The binder covered a surface of the DUF35 domain-containing protein from Pseudonocardia dioxanivorans that ran from an aromatic patch on the target's N-terminal helices, across several strands with exposed aliphatic side chains, to a polar strand end and its adjoining loop. All structures and binding effects described here were predicted by computation, and none was measured.

Target sequence: MSAVDLDGWLADPRGGPYWAALQDGRLVTPRCRSCGHRTSYLRWVCPACGARGEADWAETSGVGRVHSVTTQHRAPAGFDLEPPYQVALVELDDGPLVLAPVPPGAVVAIGDTVRVTTRDVPGLGRLISVGPRS

Starting binder, a 63-residue minibinder: GFDEDDEDFEILREARRRARSREFRRELEELYRQLRRAKRSGALSPFASPFIRNQAAALAAAQ

Co-folded model of the target and the binder:
Amino acid sequence: MSAVDLDGWLADPRGGPYWAALQDGRLVTPRCRSCGHRTSYLRWVCPACGARGEADWAETSGVGRVHSVTTQHRAPAGFDLEPPYQVALVELDDGPLVLAPVPPGAVVAIGDTVRVTTRDVPGLGRLISVGPRS
Amino acid sequence: GFDEDDEDFEILREARRRARSREFRRELEELYRQLRRAKRSGALSPFASPFIRNQAAALAAAQ
């Protein structure tokens, strides 16, 4: 049985800053100090410029466009999602692509402008969510 | 890490192999395809692993 475990996620040295930022209502993605390129997770070698060294988590507005969507007819326990719900890949204006669920009651389409942000999940904390542009 | 990603995708592959209906298999295939696209594009943030694991569990329980 998979479990939700915010404390364990916060304790992870690589991913913990991502989770901590979400609890503050902020979305962060790694950014290369040398060229500004962003990725969805920390990379040792920057894929754009080749600089070596850990990129660091940097805040993003989360504004972007829907790249793809898939509708789910079953929902994971503990995420406060109710089927049917969508999971989207969003191409952020800053880059990169980001995976996020669309909350119940909202629907997006490929090409829509959205803002990836946070949503309170009772019993767990704030998680990533697709939201309206503004 | 990348080891978690491999394990997460194996969980989804196993659920797909065990799917009993065409509709359920199609749903799993579409999710799997989206997540593979995300992985190839470097788009899997720390959110991905807990989501994949819990979604796979929900899909398995529905059978």

The binder met this surface with its second and third helices and the loop between them. Each mutant was built on, and compared with, the current lead, initially the starting binder. All substitutions were in the binder.

## Mutant 1: positions 47 and 50

Glutamine in place of Phe47, with arginine in place of Pro50, was predicted to compromise affinity severely. In the third helix, Phe47 had rested against target Tyr18, Trp19, Phe79, Pro101 and Ile128, and Pro50 against target Trp9 and Trp19. The mutant could not be placed reliably. Polar side chains probably suited this hydrophobic patch poorly, although their separate effects were unknown.

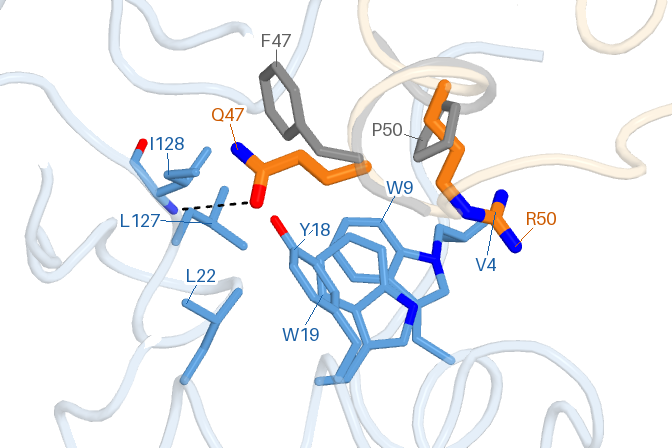
Glutamine in place of Phe47 and arginine in place of Pro50 near target Trp9, Tyr18 and Trp19, with old side chains gray, new ones orange and target residues blue. Throughout, dashed lines are the polar contacts of just the one model drawn; only those that persist from model to model count as bonds in the text.

## Mutant 2: positions 38 and 54

With lysine in place of Ala38 and serine in place of Asn54, the binder showed a large predicted loss of affinity. Ala38, in the second helix, had contacted target Leu89, and Asn54, in the third, target Ser2 and Phe79. No dependable binding mode emerged. Lysine may have crowded Leu89, or serine may have been too short to reach Phe79.

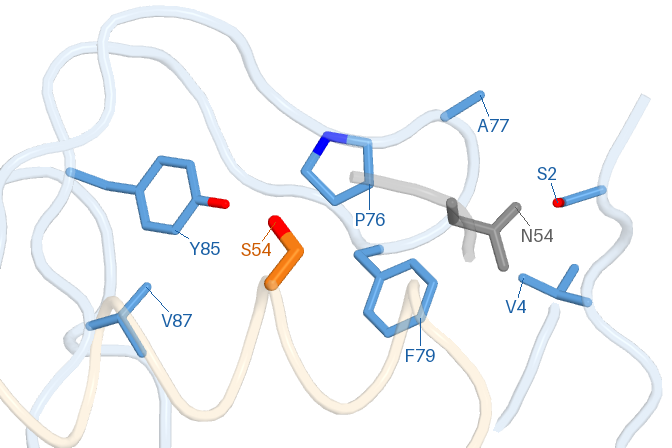
Serine in place of Asn54 near target Ser2, Pro76 and Phe79.

## Mutant 3: positions 34 and 38

For asparagine in place of Gln34 and threonine in place of Ala38, predicted binding was much lower. Gln34, in the second helix, had lain across target Thr70, Val87 and Leu89, hydrogen bonding to Thr70 and the Val87 backbone. The shorter asparagine only grazed Leu89, and Thr38 made no lasting contact. Poorer coverage of the target's strands was a plausible cause.

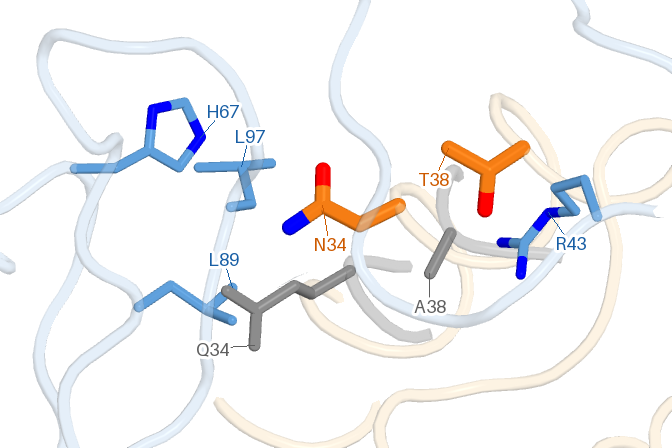
Asparagine in place of Gln34 and threonine in place of Ala38 near target His67, Leu89 and Leu97.

## Mutant 4: positions 44 and 47

Phenylalanine in place of Leu44 and proline in place of Phe47 made the binder a far looser partner in the prediction. Leu44, in the loop, had only brushed target Ser40 and Tyr41, whereas Phe47 had been extensively engaged. The mutant's position on the target was uncertain. As in mutant 1, removal of the Phe47 ring was the likelier cause, but it was not tested alone.

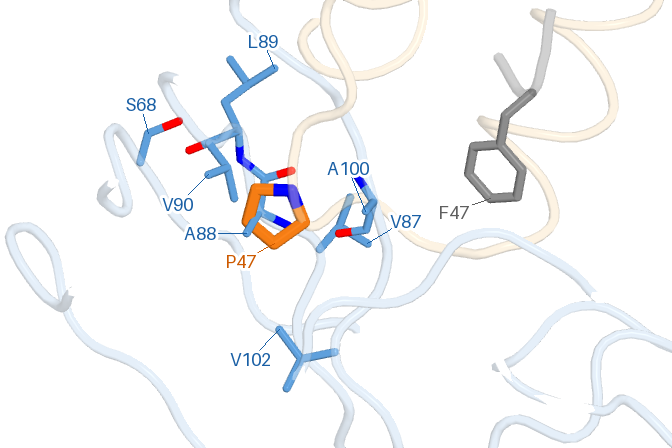
Proline in place of Phe47, shown with target Val87, Leu89 and Ala100.

## Mutant 5: position 34

Leucine in place of Gln34 boosted predicted affinity. Leucine gave up the glutamine's hydrogen bonds but kept contact with target Thr70, Val87 and Leu89 and added Ser68 and Val69. Binder Glu30 also gained a hydrogen bond to Thr70. Nonpolar packing apparently served this site better than a polar amide, which must shed water to bind. This mutant became the current lead.

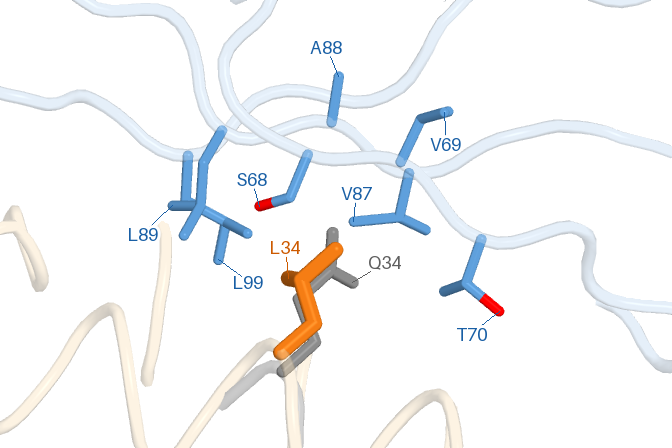
Leucine in place of Gln34 among target Ser68, Val69, Thr70, Val87 and Leu89.

## Mutant 6: positions 49 and 59

With alanine in place of Ser49 and tyrosine in place of Leu59, both in the third helix, the binder gained predicted affinity over the current lead. Neither residue at position 49 made sustained contact. Leu59 had reached only target Arg74; tyrosine also lay against Gln72 and hydrogen bonded to it and to the His73 backbone. The contacts pointed to the tyrosine, though this pair could not establish that. Both substitutions were carried forward.

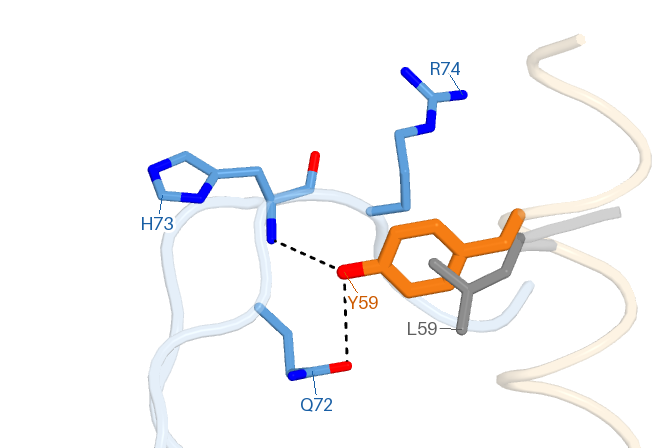
Tyrosine in place of Leu59 beside target Gln72, His73 and Arg74.

## Mutant 7: position 35

For lysine in place of Leu35, predicted binding was steady. Leucine, in the second helix, had rested on target Leu99, which lysine scarcely reached. Binder Phe51 picked up contact with Leu99, perhaps compensating. The leucine appeared dispensable, but the current lead was retained.

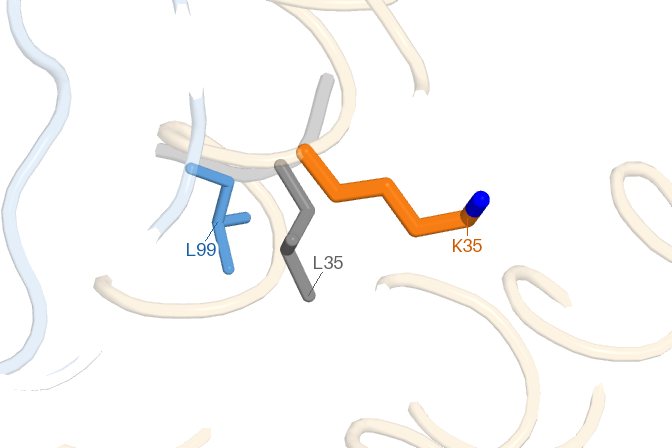
Lysine in place of Leu35 beside target Leu99.

## Mutant 8: position 30

Glutamine in place of Glu30 left the binder an essentially unchanged partner in the prediction. The second helix lost its hydrogen bond from this position to target Thr70, with glutamine making only marginal contact. Such a bond competes with water and may have contributed little. The substitution was not kept.

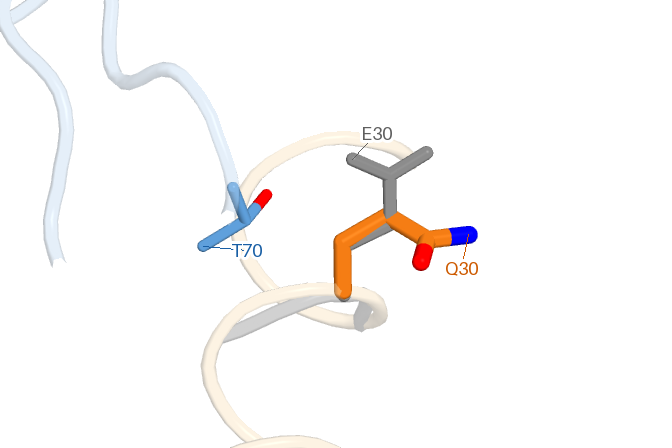
Glutamine in place of Glu30 beside target Thr70.

## Mutant 9: position 41

Tryptophan in place of Ser41 was predicted to spare affinity. At the end of the second helix, the indole settled against target Leu97, which serine had only skimmed. However, binder Gly42 and Ser45 lost their contacts with target Ser40, and binder Arg37 left Leu89. Gains and losses may have cancelled, and serine was retained.

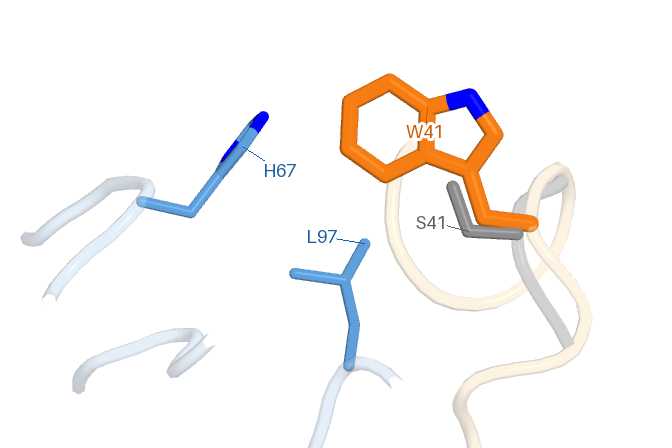
Tryptophan in place of Ser41 near target His67 and Leu97.

## Mutant 10: position 51

With tyrosine in place of Phe51, predicted affinity was on a par with the current lead. Both rings, projecting from the third helix, contacted target Pro76, Phe79, Tyr85 and Val87. The new hydroxyl hydrogen bonded to Tyr85, but its benefit may only have repaid the cost of leaving water. Phenylalanine was kept.

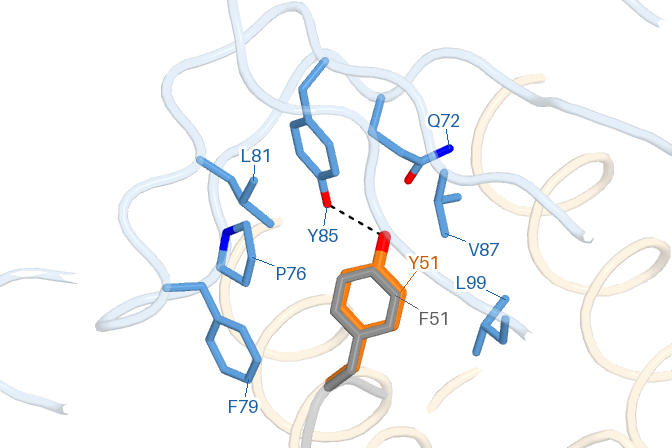
Tyrosine in place of Phe51 among target Pro76, Phe79, Tyr85 and Val87.

## Mutant 11: position 59

For threonine in place of Tyr59, predicted binding was lower, and tyrosine was retained. Threonine lost the hydrogen bonds to target Gln72 and the His73 backbone and hardly reached Arg74. A hydroxyl alone was evidently insufficient, probably because it needed the ring to carry it to the target.

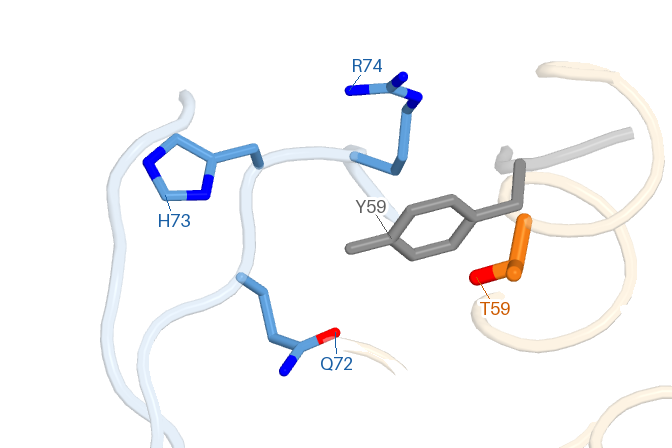
Threonine in place of Tyr59 near target Gln72, His73 and Arg74.

## Mutant 12: positions 34 and 54

Asparagine in place of Leu34 and phenylalanine in place of Asn54 gave a much looser predicted partner. Asn34 kept only target Thr70, losing Ser68, Val69 and Leu89, and binder Glu27 lost its hydrogen bonds to Gln72 and His73. Phe54 added target Ala3 and Val4 to the existing Pro76 and Phe79 contacts. The result echoed mutant 3, although asparagine was again accompanied by a second substitution.

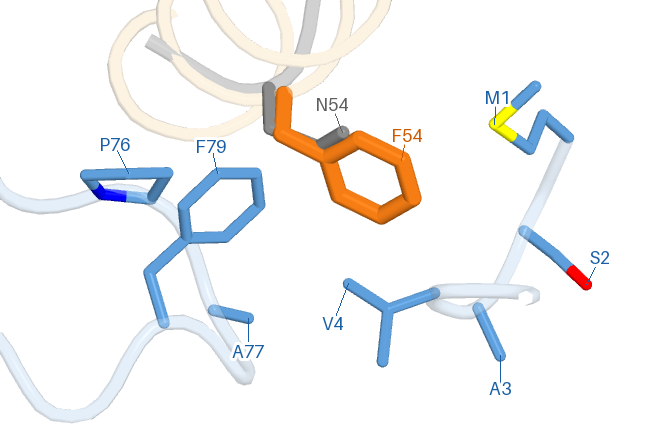
Phenylalanine in place of Asn54 near target Ala3, Val4, Pro76 and Phe79.

## Mutant 13: position 37

Phenylalanine in place of Arg37 preserved predicted affinity. The ring, on the second helix, kept the contacts with target His67 and Leu89 and added Leu97. Arginine's aliphatic stem presumably already supplied adequate packing, and its charge appeared unnecessary. The current lead remained unchanged.

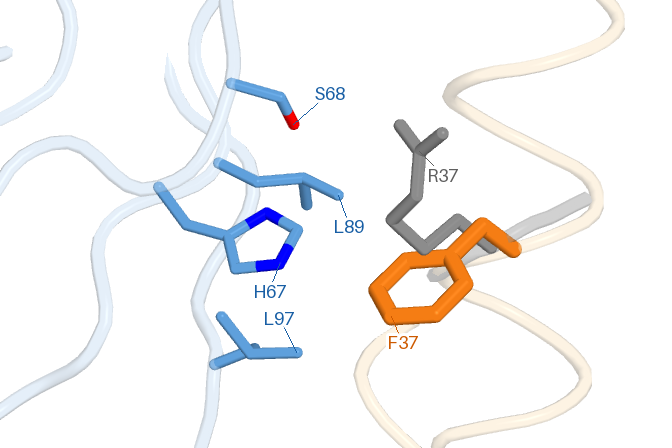
Phenylalanine in place of Arg37 near target His67, Leu89 and Leu97.

## Mutant 14: positions 35 and 43

With glycine in place of Leu35 and arginine in place of Ala43, the binder showed a predicted gain in affinity. Glycine all but relinquished target Leu99. In the loop, Ala43 had contacted target Leu97; arginine instead lay against target Tyr41 and hydrogen bonded through its backbone to Ser40, despite approaching the like charge of target Arg14. Binder Leu34 shifted from Thr70 toward Ala88. The binder may have seated better, but neither substitution could be credited alone. This mutant became the current lead.

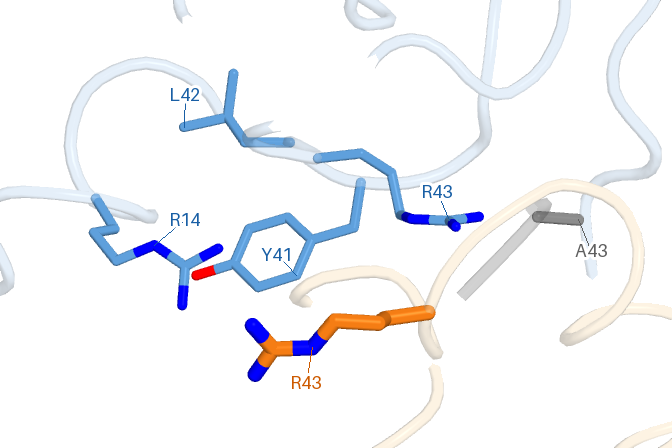
Arginine in place of binder Ala43 near target Arg14 and Tyr41.

## Mutant 15: positions 43 and 59

For valine in place of binder Arg43 and glutamine in place of Tyr59, predicted binding was far lower. The replaced residues had engaged target Ser40 and Tyr41 at one end of the interface and Gln72 through Arg74 at the other. No trustworthy complex was obtained, so weakening of both sites was only a possible explanation.

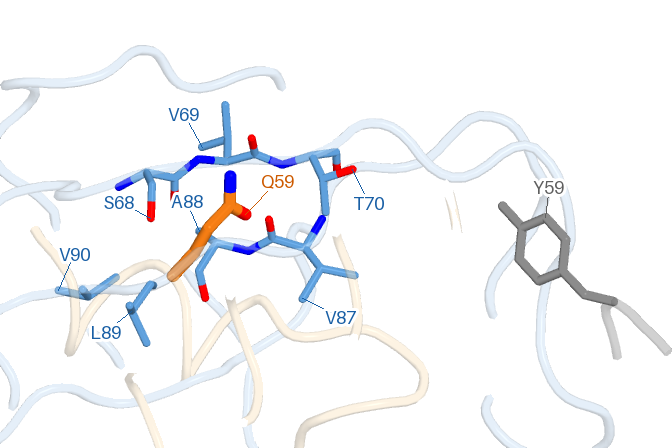
Glutamine in place of Tyr59, shown with target Ser68, Thr70, Val87 and Leu89.

## Mutant 16: positions 43 and 46

Leucine in place of binder Arg43 and tryptophan in place of Pro46 yielded a far looser predicted partner. Leucine contacted target Thr29, Ser40, Pro96 and Val98 but lost the Ser40 hydrogen bond and Tyr41. Pro46 had nestled among target Tyr18, Trp19, Tyr41 and Trp57; tryptophan exchanged Trp19 for Arg14 and Gly15. Binder Leu34 also left Val87 and Ala88. A bulkier, less constrained loop may have disturbed the overall fit.

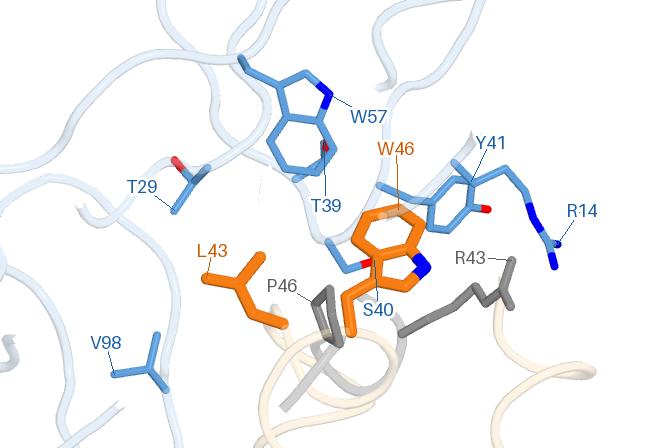
Leucine in place of binder Arg43 and tryptophan in place of Pro46 near target Arg14, Ser40, Tyr41 and Trp57.

## Mutant 17: positions 27 and 30

Histidine in place of Glu27, with serine in place of Glu30, compromised predicted affinity. In the second helix, His27 kept the backbone hydrogen bond to target Gln72 but lost those to His73, while Ser30 still bonded to Thr70. Binder Gln55 also lost its bond to Gln72. Given the tolerance of position 30 in mutant 8, disruption around Glu27 seemed the likelier cause.

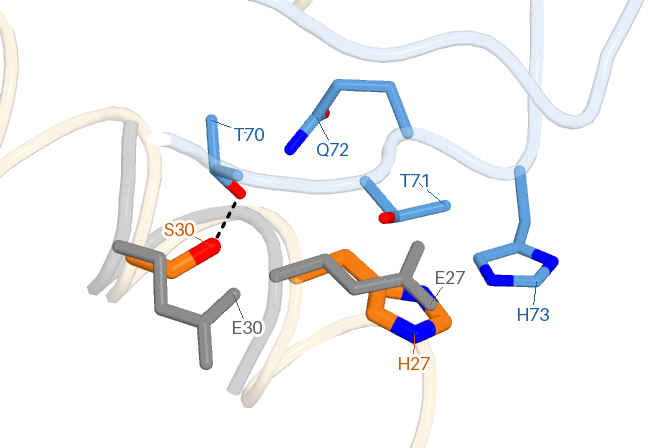
Histidine in place of Glu27 and serine in place of Glu30 beside target Thr70, Gln72 and His73.

## Mutant 18: position 59

With leucine in place of Tyr59, the binder showed a large predicted loss relative to the current lead. This return to the starting residue kept contact with target Arg74 but none with Gln72 or His73. Together with mutant 11, it suggested that both reach and hydrogen bonding mattered, and supported tyrosine's role in mutant 6. The contacts did not explain why this loss exceeded threonine's.

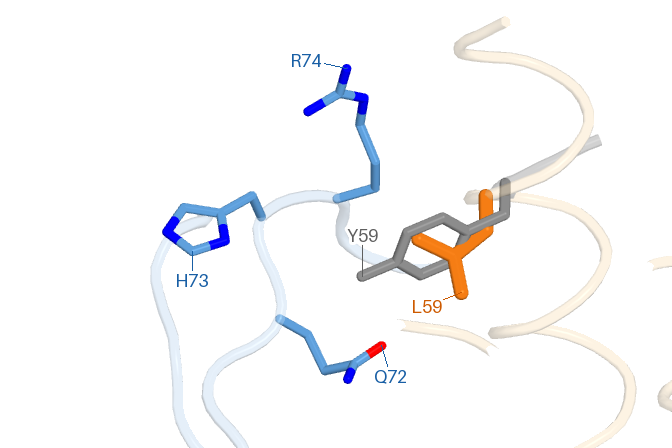
Leucine in place of Tyr59 near target Gln72, His73 and Arg74.

## The resulting binder and the target's preferences

Mutant 14 was the best design overall, with a confidently modelled interface and far better predicted binding than the starting binder. It carried Leu34, Gly35, Arg43, Ala49 and Tyr59.

Final sequence: GFDEDDEDFEILREARRRARSREFRRELEELYRLGRRAKRSGRLSPFAAPFIRNQAAAYAAAQ

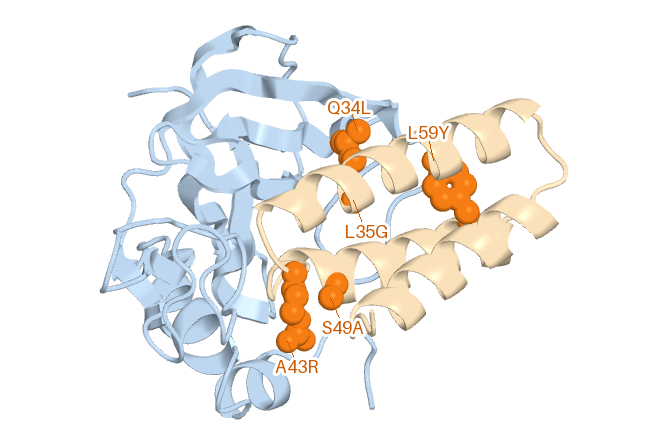
The whole final complex, with the target pale blue, the binder pale orange and side chains that differ from the start as orange spheres.

The predictions most clearly favored leucine at binder position 34, over the target's Val69, Val87 and Leu89, and tyrosine at position 59, bridging target Gln72 through Arg74. Binder Glu27 and Gln55 supplied further hydrogen bonds to that polar segment. The target's aromatic surface was covered by binder Pro46, Phe47, Pro50 and a ring at position 51, where phenylalanine and tyrosine served equally. Arginine at binder position 43 was favored together with Gly35.

Positions 30, 35, 37 and 41 tolerated the single substitutions tried, and extra hydrophobic bulk at 37 or 41 brought no predicted benefit. The predictions disfavored threonine or leucine at position 59. On the weaker evidence of paired substitutions, they also argued against asparagine at 34, enlarging Ala38, replacing Glu27, Arg43 or Asn54, and disturbing the compact nonpolar group of Pro46, Phe47 and Pro50.